# Nanobody substitutions against a nucleotidyltransferase domain protein

The target is a polymerase beta nucleotidyltransferase domain-containing protein from the Patescibacteria group.

Target sequence: MVDIEKIKPNIKNLAEKYGLSLVLLFGSQATGKTHSKSDTDMAYFSDKSLSLSQESSFFIDLLPVLREKNIDIVSLRKASPLLLKEIFDNAIMLYEARESLFSELRIYAYRKYFDSKKLFDIRSGYIRGKINNYKKELKYV

Starting nanobody, numbered sequentially rather than by an antibody scheme: QLQLVESGGGLVQAGGSMRLSCAASRNIRFFYMGWHRQAPGKQRELVAKILSTRTDYADSVKGRFTISRDNTKNTVYLQMNSLKVEDTAVYYCAAQEFLEEEPYWGQGTQVTVSS

Predicted complex (target, then binder):
Amino acid sequence: MVDIEKIKPNIKNLAEKYGLSLVLLFGSQATGKTHSKSDTDMAYFSDKSLSLSQESSFFIDLLPVLREKNIDIVSLRKASPLLLKEIFDNAIMLYEARESLFSELRIYAYRKYFDSKKLFDIRSGYIRGKINNYKKELKYV
Amino acid sequence: QLQLVESGGGLVQAGGSMRLSCAASRNIRFFYMGWHRQAPGKQRELVAKILSTRTDYADSVKGRFTISRDNTKNTVYLQMNSLKVEDTAVYYCAAQEFLEEEPYWGQGTQVTVSS
């Protein structure tokens, strides 16, 4: 189990070094449903995208802070709508550069997820309806 | 999909004032909003941006220009005071959705400051 209050000062220092605006813990470490081989899942947001070398350096600097070798990091910019929602479902905020950023992005994440789900459901219903109409009209074809 | 429509541009004498408006086609709650400008033969440059209530300005316009937004009208404004001939440009509204890198752009509105 990651000691949340112990790592926060170091996470703040790393966030400032790399220009990050939000750092989250999610997945099994955030829910407390861990086992001995569980990964530590981290998500971050920066106002400007990090380069691959910057992200790699951030990952390397996280290793001594978390004292874990099984770390995954995810850019919130690159997360799918489903993953974004899952991140915010149980996220623990480790760092926030400006007031309300976490809550605003969480609301946005849910809105984006439900918009994507609603569009998928509408498309599926339309396709299913067209198929049923063709089956009815072409019953003896 | 977000459409932005600028208005309020035109001809104004140096020292005068003008207000630009940018109407968005839908809710802009989750967008960084901004104004950019492009003078003939120059690259487009940031003039002002707003996120929630936080504002930021180019050094060349600080103290003269004010950006604001009205979320109930999905509209962003640029109040331009003490206009100079060098402020002459096409002014573009920009909107950048949270977590996205690519902004949406309006078609632009011409501002011409005569001496």
């Amino acid at each position: 189990m990651v000691d949340i209050e112990k790592i926060k000062p170091n996470i703040k220092n790393l966030a400032e070094k790399y220009g990050l605006s939000l750092v989250l813990l999610f997945g099994s470490q955030a829910t407390g449903k861990t086992h001995s081989k569980s990964d530590t899942d981290m998500a971050y947001f920066s106002d400007k995208s990090l380069s691959l070398s910057q992200e790699s350096s951030f990952f390397i600097d996280l290793l001594p802070v978390l004292r874990e070798k099984n770390i995954d990091i995810v850019s919130l910019r690159k997360a799918s709508p489903l993953l974004l929602k899952e991140i915010f479902d149980n996220a623990i905020m480790l760092y926030e550069a400006r007031e309300s950023l976490f809550s605003e992005l969480r609301i946005y994440a849910y809105r984006k997820y439900f918009d994507s789900k609603k569009l998928f459901d509408i498309r599926s219903g339309y396709i299913r309806g067209k198929i049923n109409n063709y089956k009815k009209e072409l019953k003896y074809v | 999909q977000l459409q932005l429509v600028e208005s309020g541009g035109g001809l104004v004498q140096a020292g005068g004032s003008m207000r630009l408006s940018c109407a968005a086609s839908r809710n802009i709650r989750f967008f960084y909003m901004g104004w950019h400008r492009q003078a003939p033969g120059k690259q487009r440059e940031l003039v002002a941006k707003i996120l929630s209530t936080r504002t930021d300005y180019a050094d060349s316009v600080k103290g003269r220009f004010t950006i604001s937004r009205d979320n109930t009208k999905n509209t962003v404004y640029l109040q331009m005071n003490s206009l100079k001939v060098e402020d002459t440009a096409v002014y573009y509204c920009a909107a950048q959705e949270f977590l996205e890198e690519e902004p949406y752009w309006g078609q632009g509105t011409q501002v011409t400051v005569s001496s």

All structures and outcomes here come from a prediction model, and none was measured.

## CDR1 and the target helix

What happens when the binder takes the CDR1 substitution Phe30Tyr?

Computed binding drops sharply. Phe30 rests against Ile107, Tyr108 and Arg111 on a target helix, whereas the tyrosine design has no reliable placement. The site may be unable to accommodate the added polar hydroxyl. The starting nanobody remains the working design.

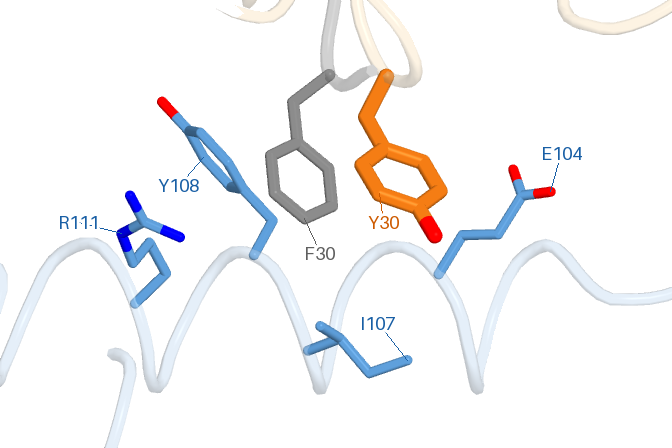
Phe30Tyr is overlaid on the earlier pose, with the old side chain gray, the new one orange, and target Glu104, Ile107, Tyr108 and Arg111 blue. In every panel, a dashed line is a polar contact in that particular model; the text counts only contacts that most of the models share.

How does Phe30Pro fare at the same position?

It is strongly disfavored by the calculation. No dependable pose emerges, but proline probably cannot cover the helix surface as the aromatic ring does, and it also restricts the loop's backbone.

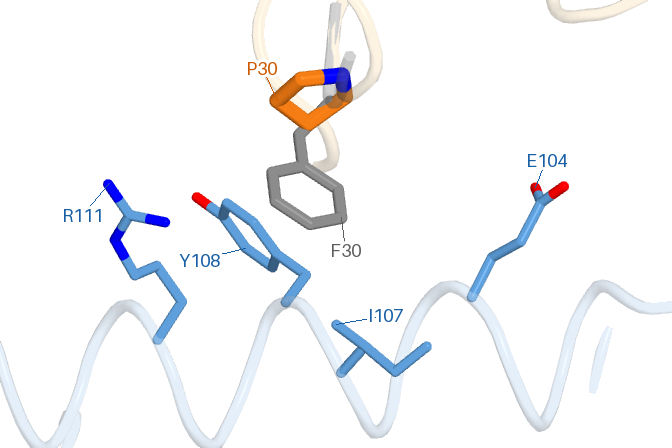
Phe30Pro is superimposed on the earlier pose beside target Ile107, Tyr108 and Arg111.

## Along CDR3

What does Glu97Gln do in the binder's CDR3?

This design is predicted to bind far more weakly. Glu97 lies against target Tyr108 and hydrogen-bonds to it, while the glutamine complex is uncertain. The two side chains are similar in size, which suggests that the carboxylate's charge or strength as an acceptor matters.

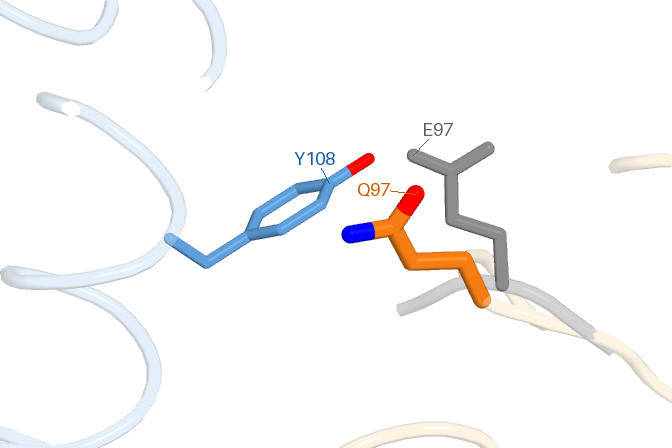
Glu97Gln is overlaid on the earlier pose next to target Tyr108.

How does Glu100Tyr compare with the working design?

It comes out behind in the prediction. Binder Glu100 makes a backbone hydrogen bond with target Arg77 and a salt bridge with target Lys112. A bulky, neutral ring may suit these positive neighbors less well, though its own contacts cannot be assigned with confidence.

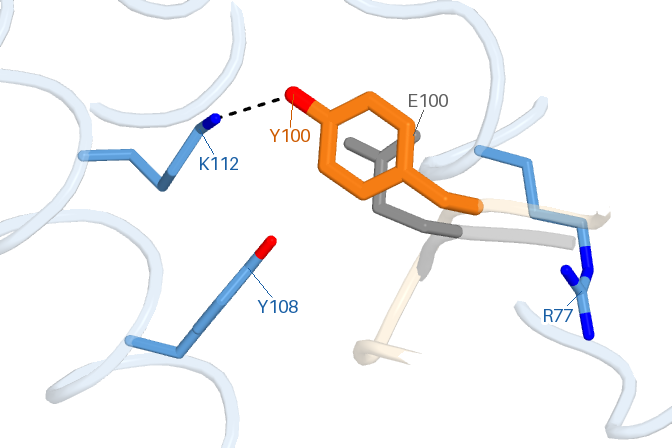
Glu100Tyr is shown with target Arg77, Tyr108 and Lys112.

What follows from Phe98Thr?

Computed binding goes down steeply. Binder Phe98 presses against target Leu105 and Tyr108, with a backbone hydrogen bond to the latter. The threonine design finds no clear pose, plausibly because so short a side chain leaves this hydrophobic surface uncovered.

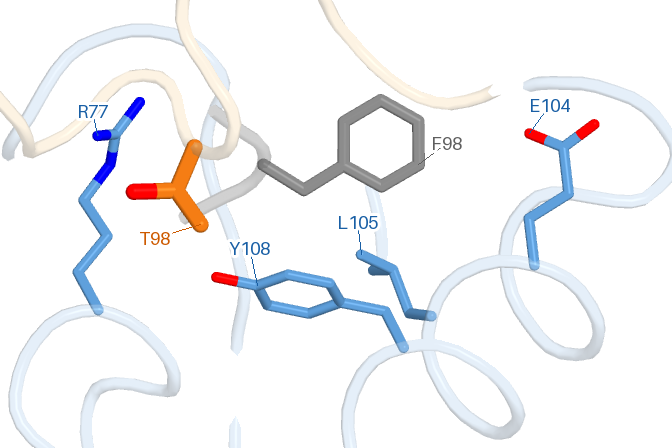
Phe98Thr is placed on the earlier pose among target Arg77, Glu104, Leu105 and Tyr108.

Back at binder position 97, what is the effect of Glu97Val?

The substitution is computed to be highly unfavorable. Valine's side chain cannot hydrogen-bond to target Tyr108, and the binding geometry becomes uncertain. Together with the glutamine result, this points to a preference for the carboxylate.

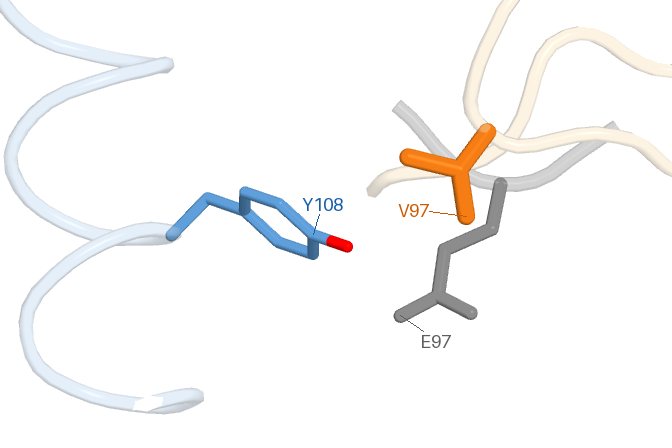
Glu97Val is superimposed on the earlier pose beside target Tyr108.

Farther along CDR3, how does Glu101Thr perform?

Weaker binding is predicted. Binder Glu101 hydrogen-bonds to Ser49 in a target loop. Threonine can also form hydrogen bonds but may lack the reach, an idea the unreliable new pose cannot confirm.

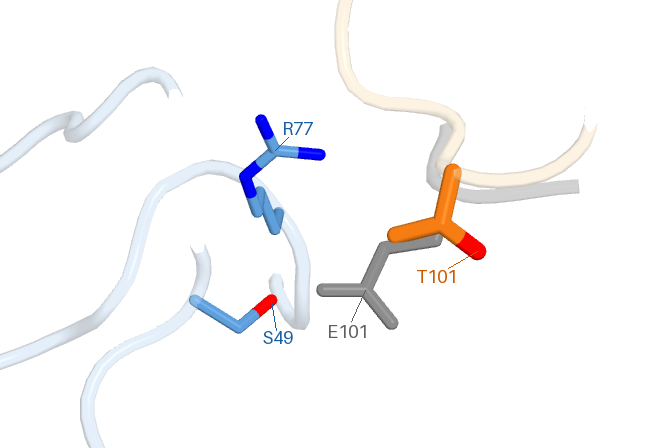
Glu101Thr appears with target Ser49 and Arg77.

## The CDR2 side

What does the calculation make of Leu51Phe in the binder's CDR2?

Computed binding goes up, and this becomes the working design. Leu51 only grazes target Arg98, whereas Phe51 settles against Leu101 and Glu104 on the target helix. Binder Ser52 and Phe98 also gain contact with target Glu104. The larger ring appears to fill space that leucine leaves open, seating its neighbors more closely.

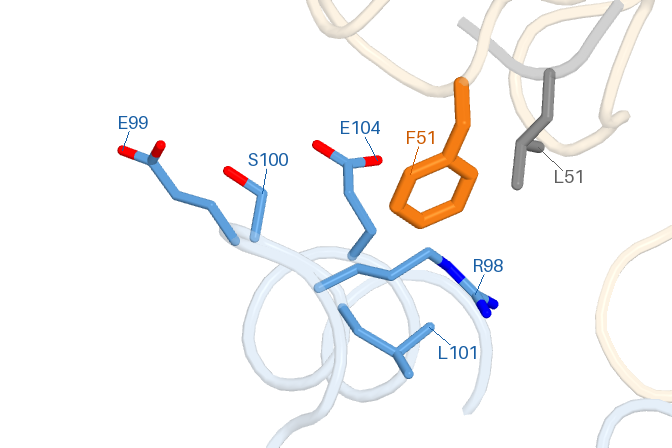
Leu51Phe is shown near target Arg98, Leu101 and Glu104.

## CDR3 positions 101 and 98

With Phe51 in place, what does Glu101Val do?

The design falls far behind in the prediction. Valine has no polar group to replace glutamate's hydrogen bond with target Ser49, and no trustworthy pose results. Both replacements tried here are short, branched and neutral, so length, charge or backbone preference could be responsible.

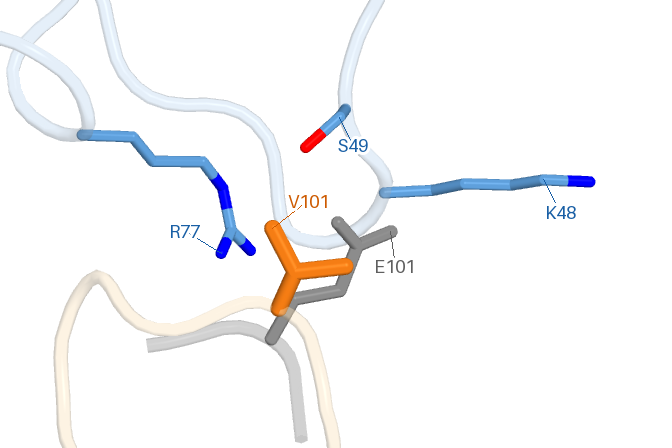
Glu101Val is drawn with target Lys48, Ser49 and Arg77.

How does the binder respond to Phe98Tyr?

It is predicted to bind more tightly, so Tyr98 joins Phe51 in the working design. The ring keeps its packing against target Glu104, Leu105 and Tyr108, and the backbone hydrogen bond to Tyr108 persists. Tyrosine adds a hydrogen bond to Glu104, a likely source of the gain, since a hydroxyl pairs well with a carboxylate. Binder Glu100 meanwhile loses its salt bridge to target Lys112, suggesting that this pairing is dispensable.

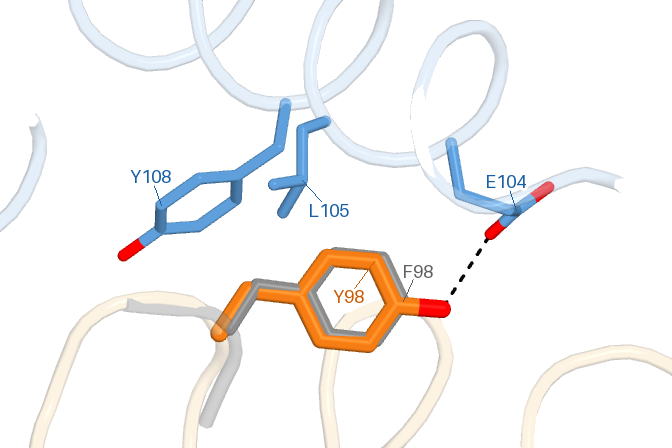
Phe98Tyr appears beside target Glu104, Leu105 and Tyr108.

## CDR1 position 32

What is the result of Tyr32Thr?

It is favored by the calculation and is carried forward with Phe51 and Tyr98. Binder Tyr32 hydrogen-bonds to target Arg98 in the starting complex, but by this stage only brushes target Phe45, Arg98, Leu101 and Leu105. Thr32 makes no consistent contact, while binder Glu101 gains packing against target Arg77. Removing a bulky, poorly engaged ring may let CDR3 settle, though the contacts alone do not establish why.

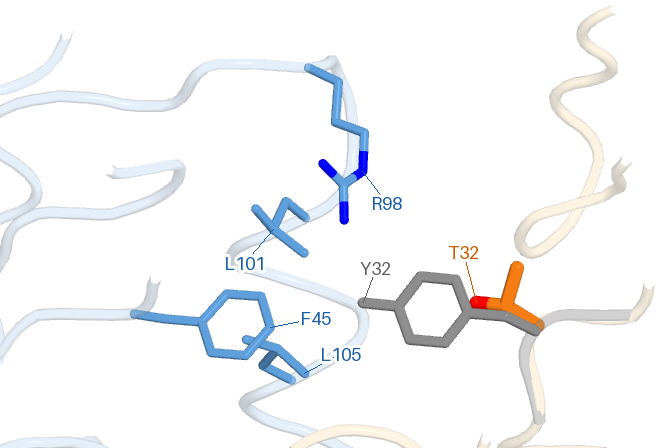
Tyr32Thr is shown with target Phe45, Arg98, Leu101 and Leu105.

## CDR3 position 99 and CDR1 position 29

Where does Leu99Tyr stand against this working design?

It comes out far behind in the prediction. Binder Leu99 nestles among target Phe45, Leu76, Leu84, Leu105 and Tyr108 and makes a backbone hydrogen bond with target Arg77. The tyrosine design cannot be placed reliably, perhaps because its ring is too large and its hydroxyl too polar for this pocket.

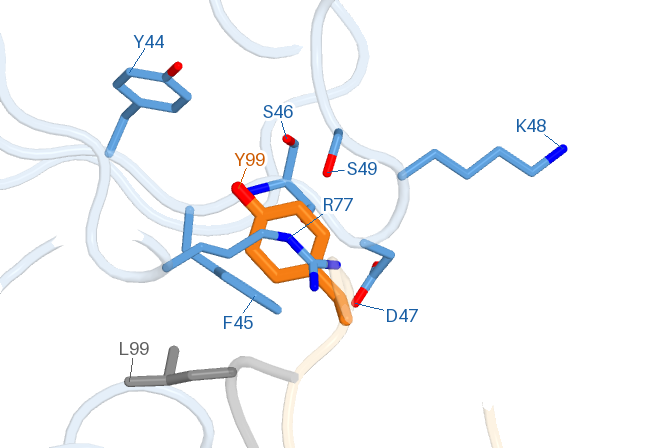
Leu99Tyr is overlaid on the earlier pose near target Phe45, Asp47, Ser49 and Arg77.

And what of Leu99Gln?

Much weaker binding is predicted. Glutamine is closer to leucine in size, but would bring a polar amide into the same hydrophobic pocket. The cost of burying it is a plausible explanation, although the pose is unresolved.

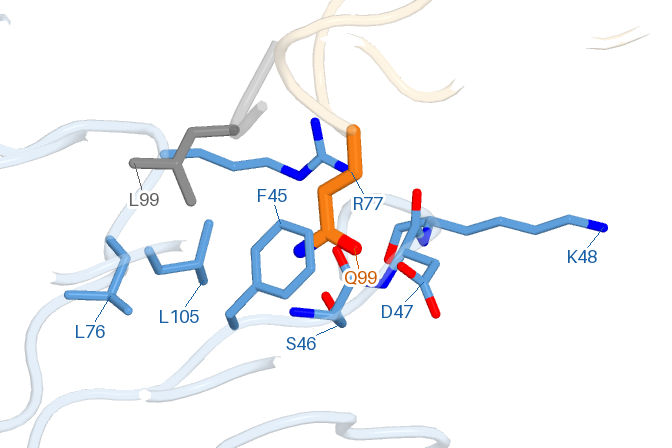
Leu99Gln is set on the earlier pose among target Phe45, Leu76, Arg77 and Leu105.

In the binder's CDR1, what does Arg29Lys change?

Computed binding falls a long way. In the working design, Arg29 forms a salt bridge with target Glu104. Lysine keeps the charge yet yields no convincing pose, so arginine's reach and its flat, multiple-donor guanidinium group may be what counts.

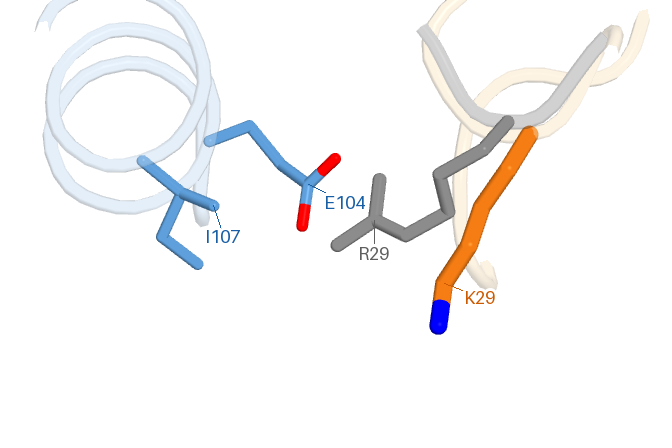
Arg29Lys is superimposed on the earlier pose beside target Glu104 and Ile107.

Returning to CDR3, how does Leu99Phe fare?

The calculation strongly disfavors it. Phe99 touches all the target pocket residues that leucine does and also leans on target Arg77. However, its backbone hydrogen bond with Arg77 disappears, as does the one between binder Tyr98 and target Tyr108. The larger ring seems to fit only by displacing the loop's backbone.

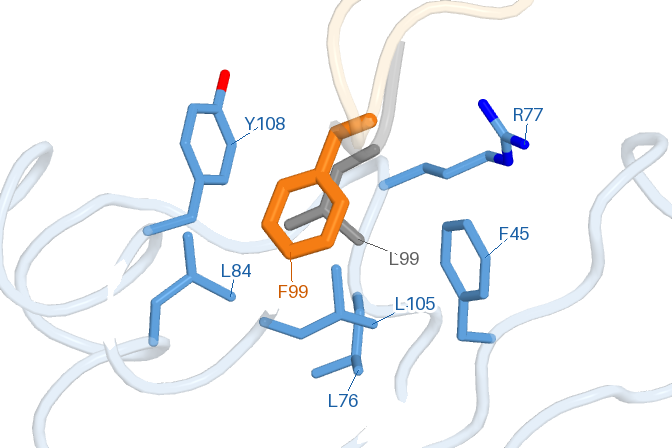
Leu99Phe is drawn among target Phe45, Leu76, Arg77, Leu84, Leu105 and Tyr108.

What happens with Leu99Thr?

This substitution is computed to be very unfavorable, and the working design keeps Leu99. No well-defined pose emerges. Being shorter and more polar, threonine probably underfills the pocket that leucine occupies.

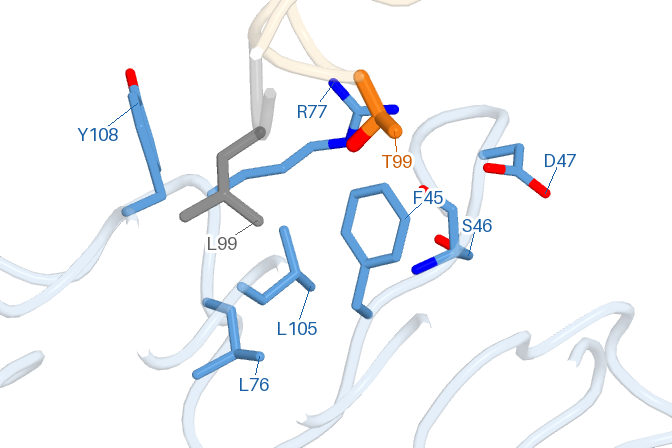
Leu99Thr is overlaid on the earlier pose near target Phe45, Leu76, Leu105 and Tyr108.

## The whole interface

The best design overall is Tyr32Thr/Leu51Phe/Phe98Tyr, which is predicted to bind far more tightly than the starting nanobody and has a confidently modelled interface.

Its sequence: QLQLVESGGGLVQAGGSMRLSCAASRNIRFFTMGWHRQAPGKQRELVAKIFSTRTDYADSVKGRFTISRDNTKNTVYLQMNSLKVEDTAVYYCAAQEYLEEEPYWGQGTQVTVSS

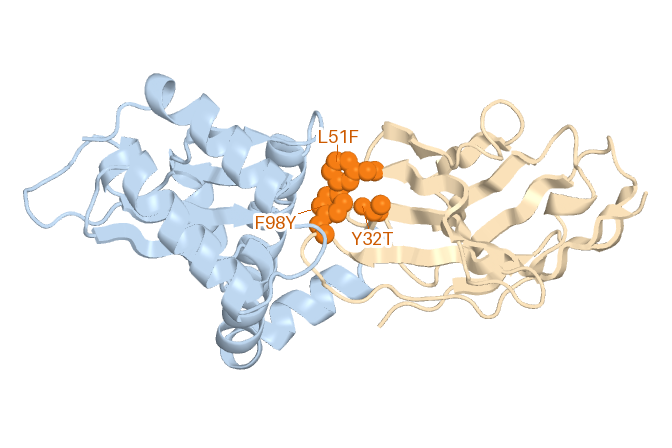
The whole complex shows the target in pale blue and the binder in pale orange, with the Tyr32Thr/Leu51Phe/Phe98Tyr side chains as orange spheres.

The predictions favor a binder that covers the target's helical surface from Leu101 to Arg111 and fills the adjoining hydrophobic pocket. Binder Leu99 suits that pocket, while aromatic rings at binder positions 30, 51 and 98 lie along the helix. A ring hydroxyl is favored at 98, where target Glu104 can accept its hydrogen bond, but disfavored at 30. At position 32, a small threonine is preferred to a loosely engaged tyrosine.

Around this core, the predictions favor keeping the binder's long, charged residues: Arg29 for target Glu104, Glu97 for target Tyr108, and Glu101 for target Ser49 and Arg77. Glutamate is also preferred to tyrosine at binder position 100. Binder Ser52 contacts target Glu104 and binder Arg54 forms a salt bridge with target Glu99, though neither position is tested by substitution.

The changes to avoid, according to the calculation, are aromatic or polar residues at binder position 99, removal of the aromatic ring at 30 or 98, neutral replacements for the glutamates at 97, 100 and 101, and lysine in place of Arg29.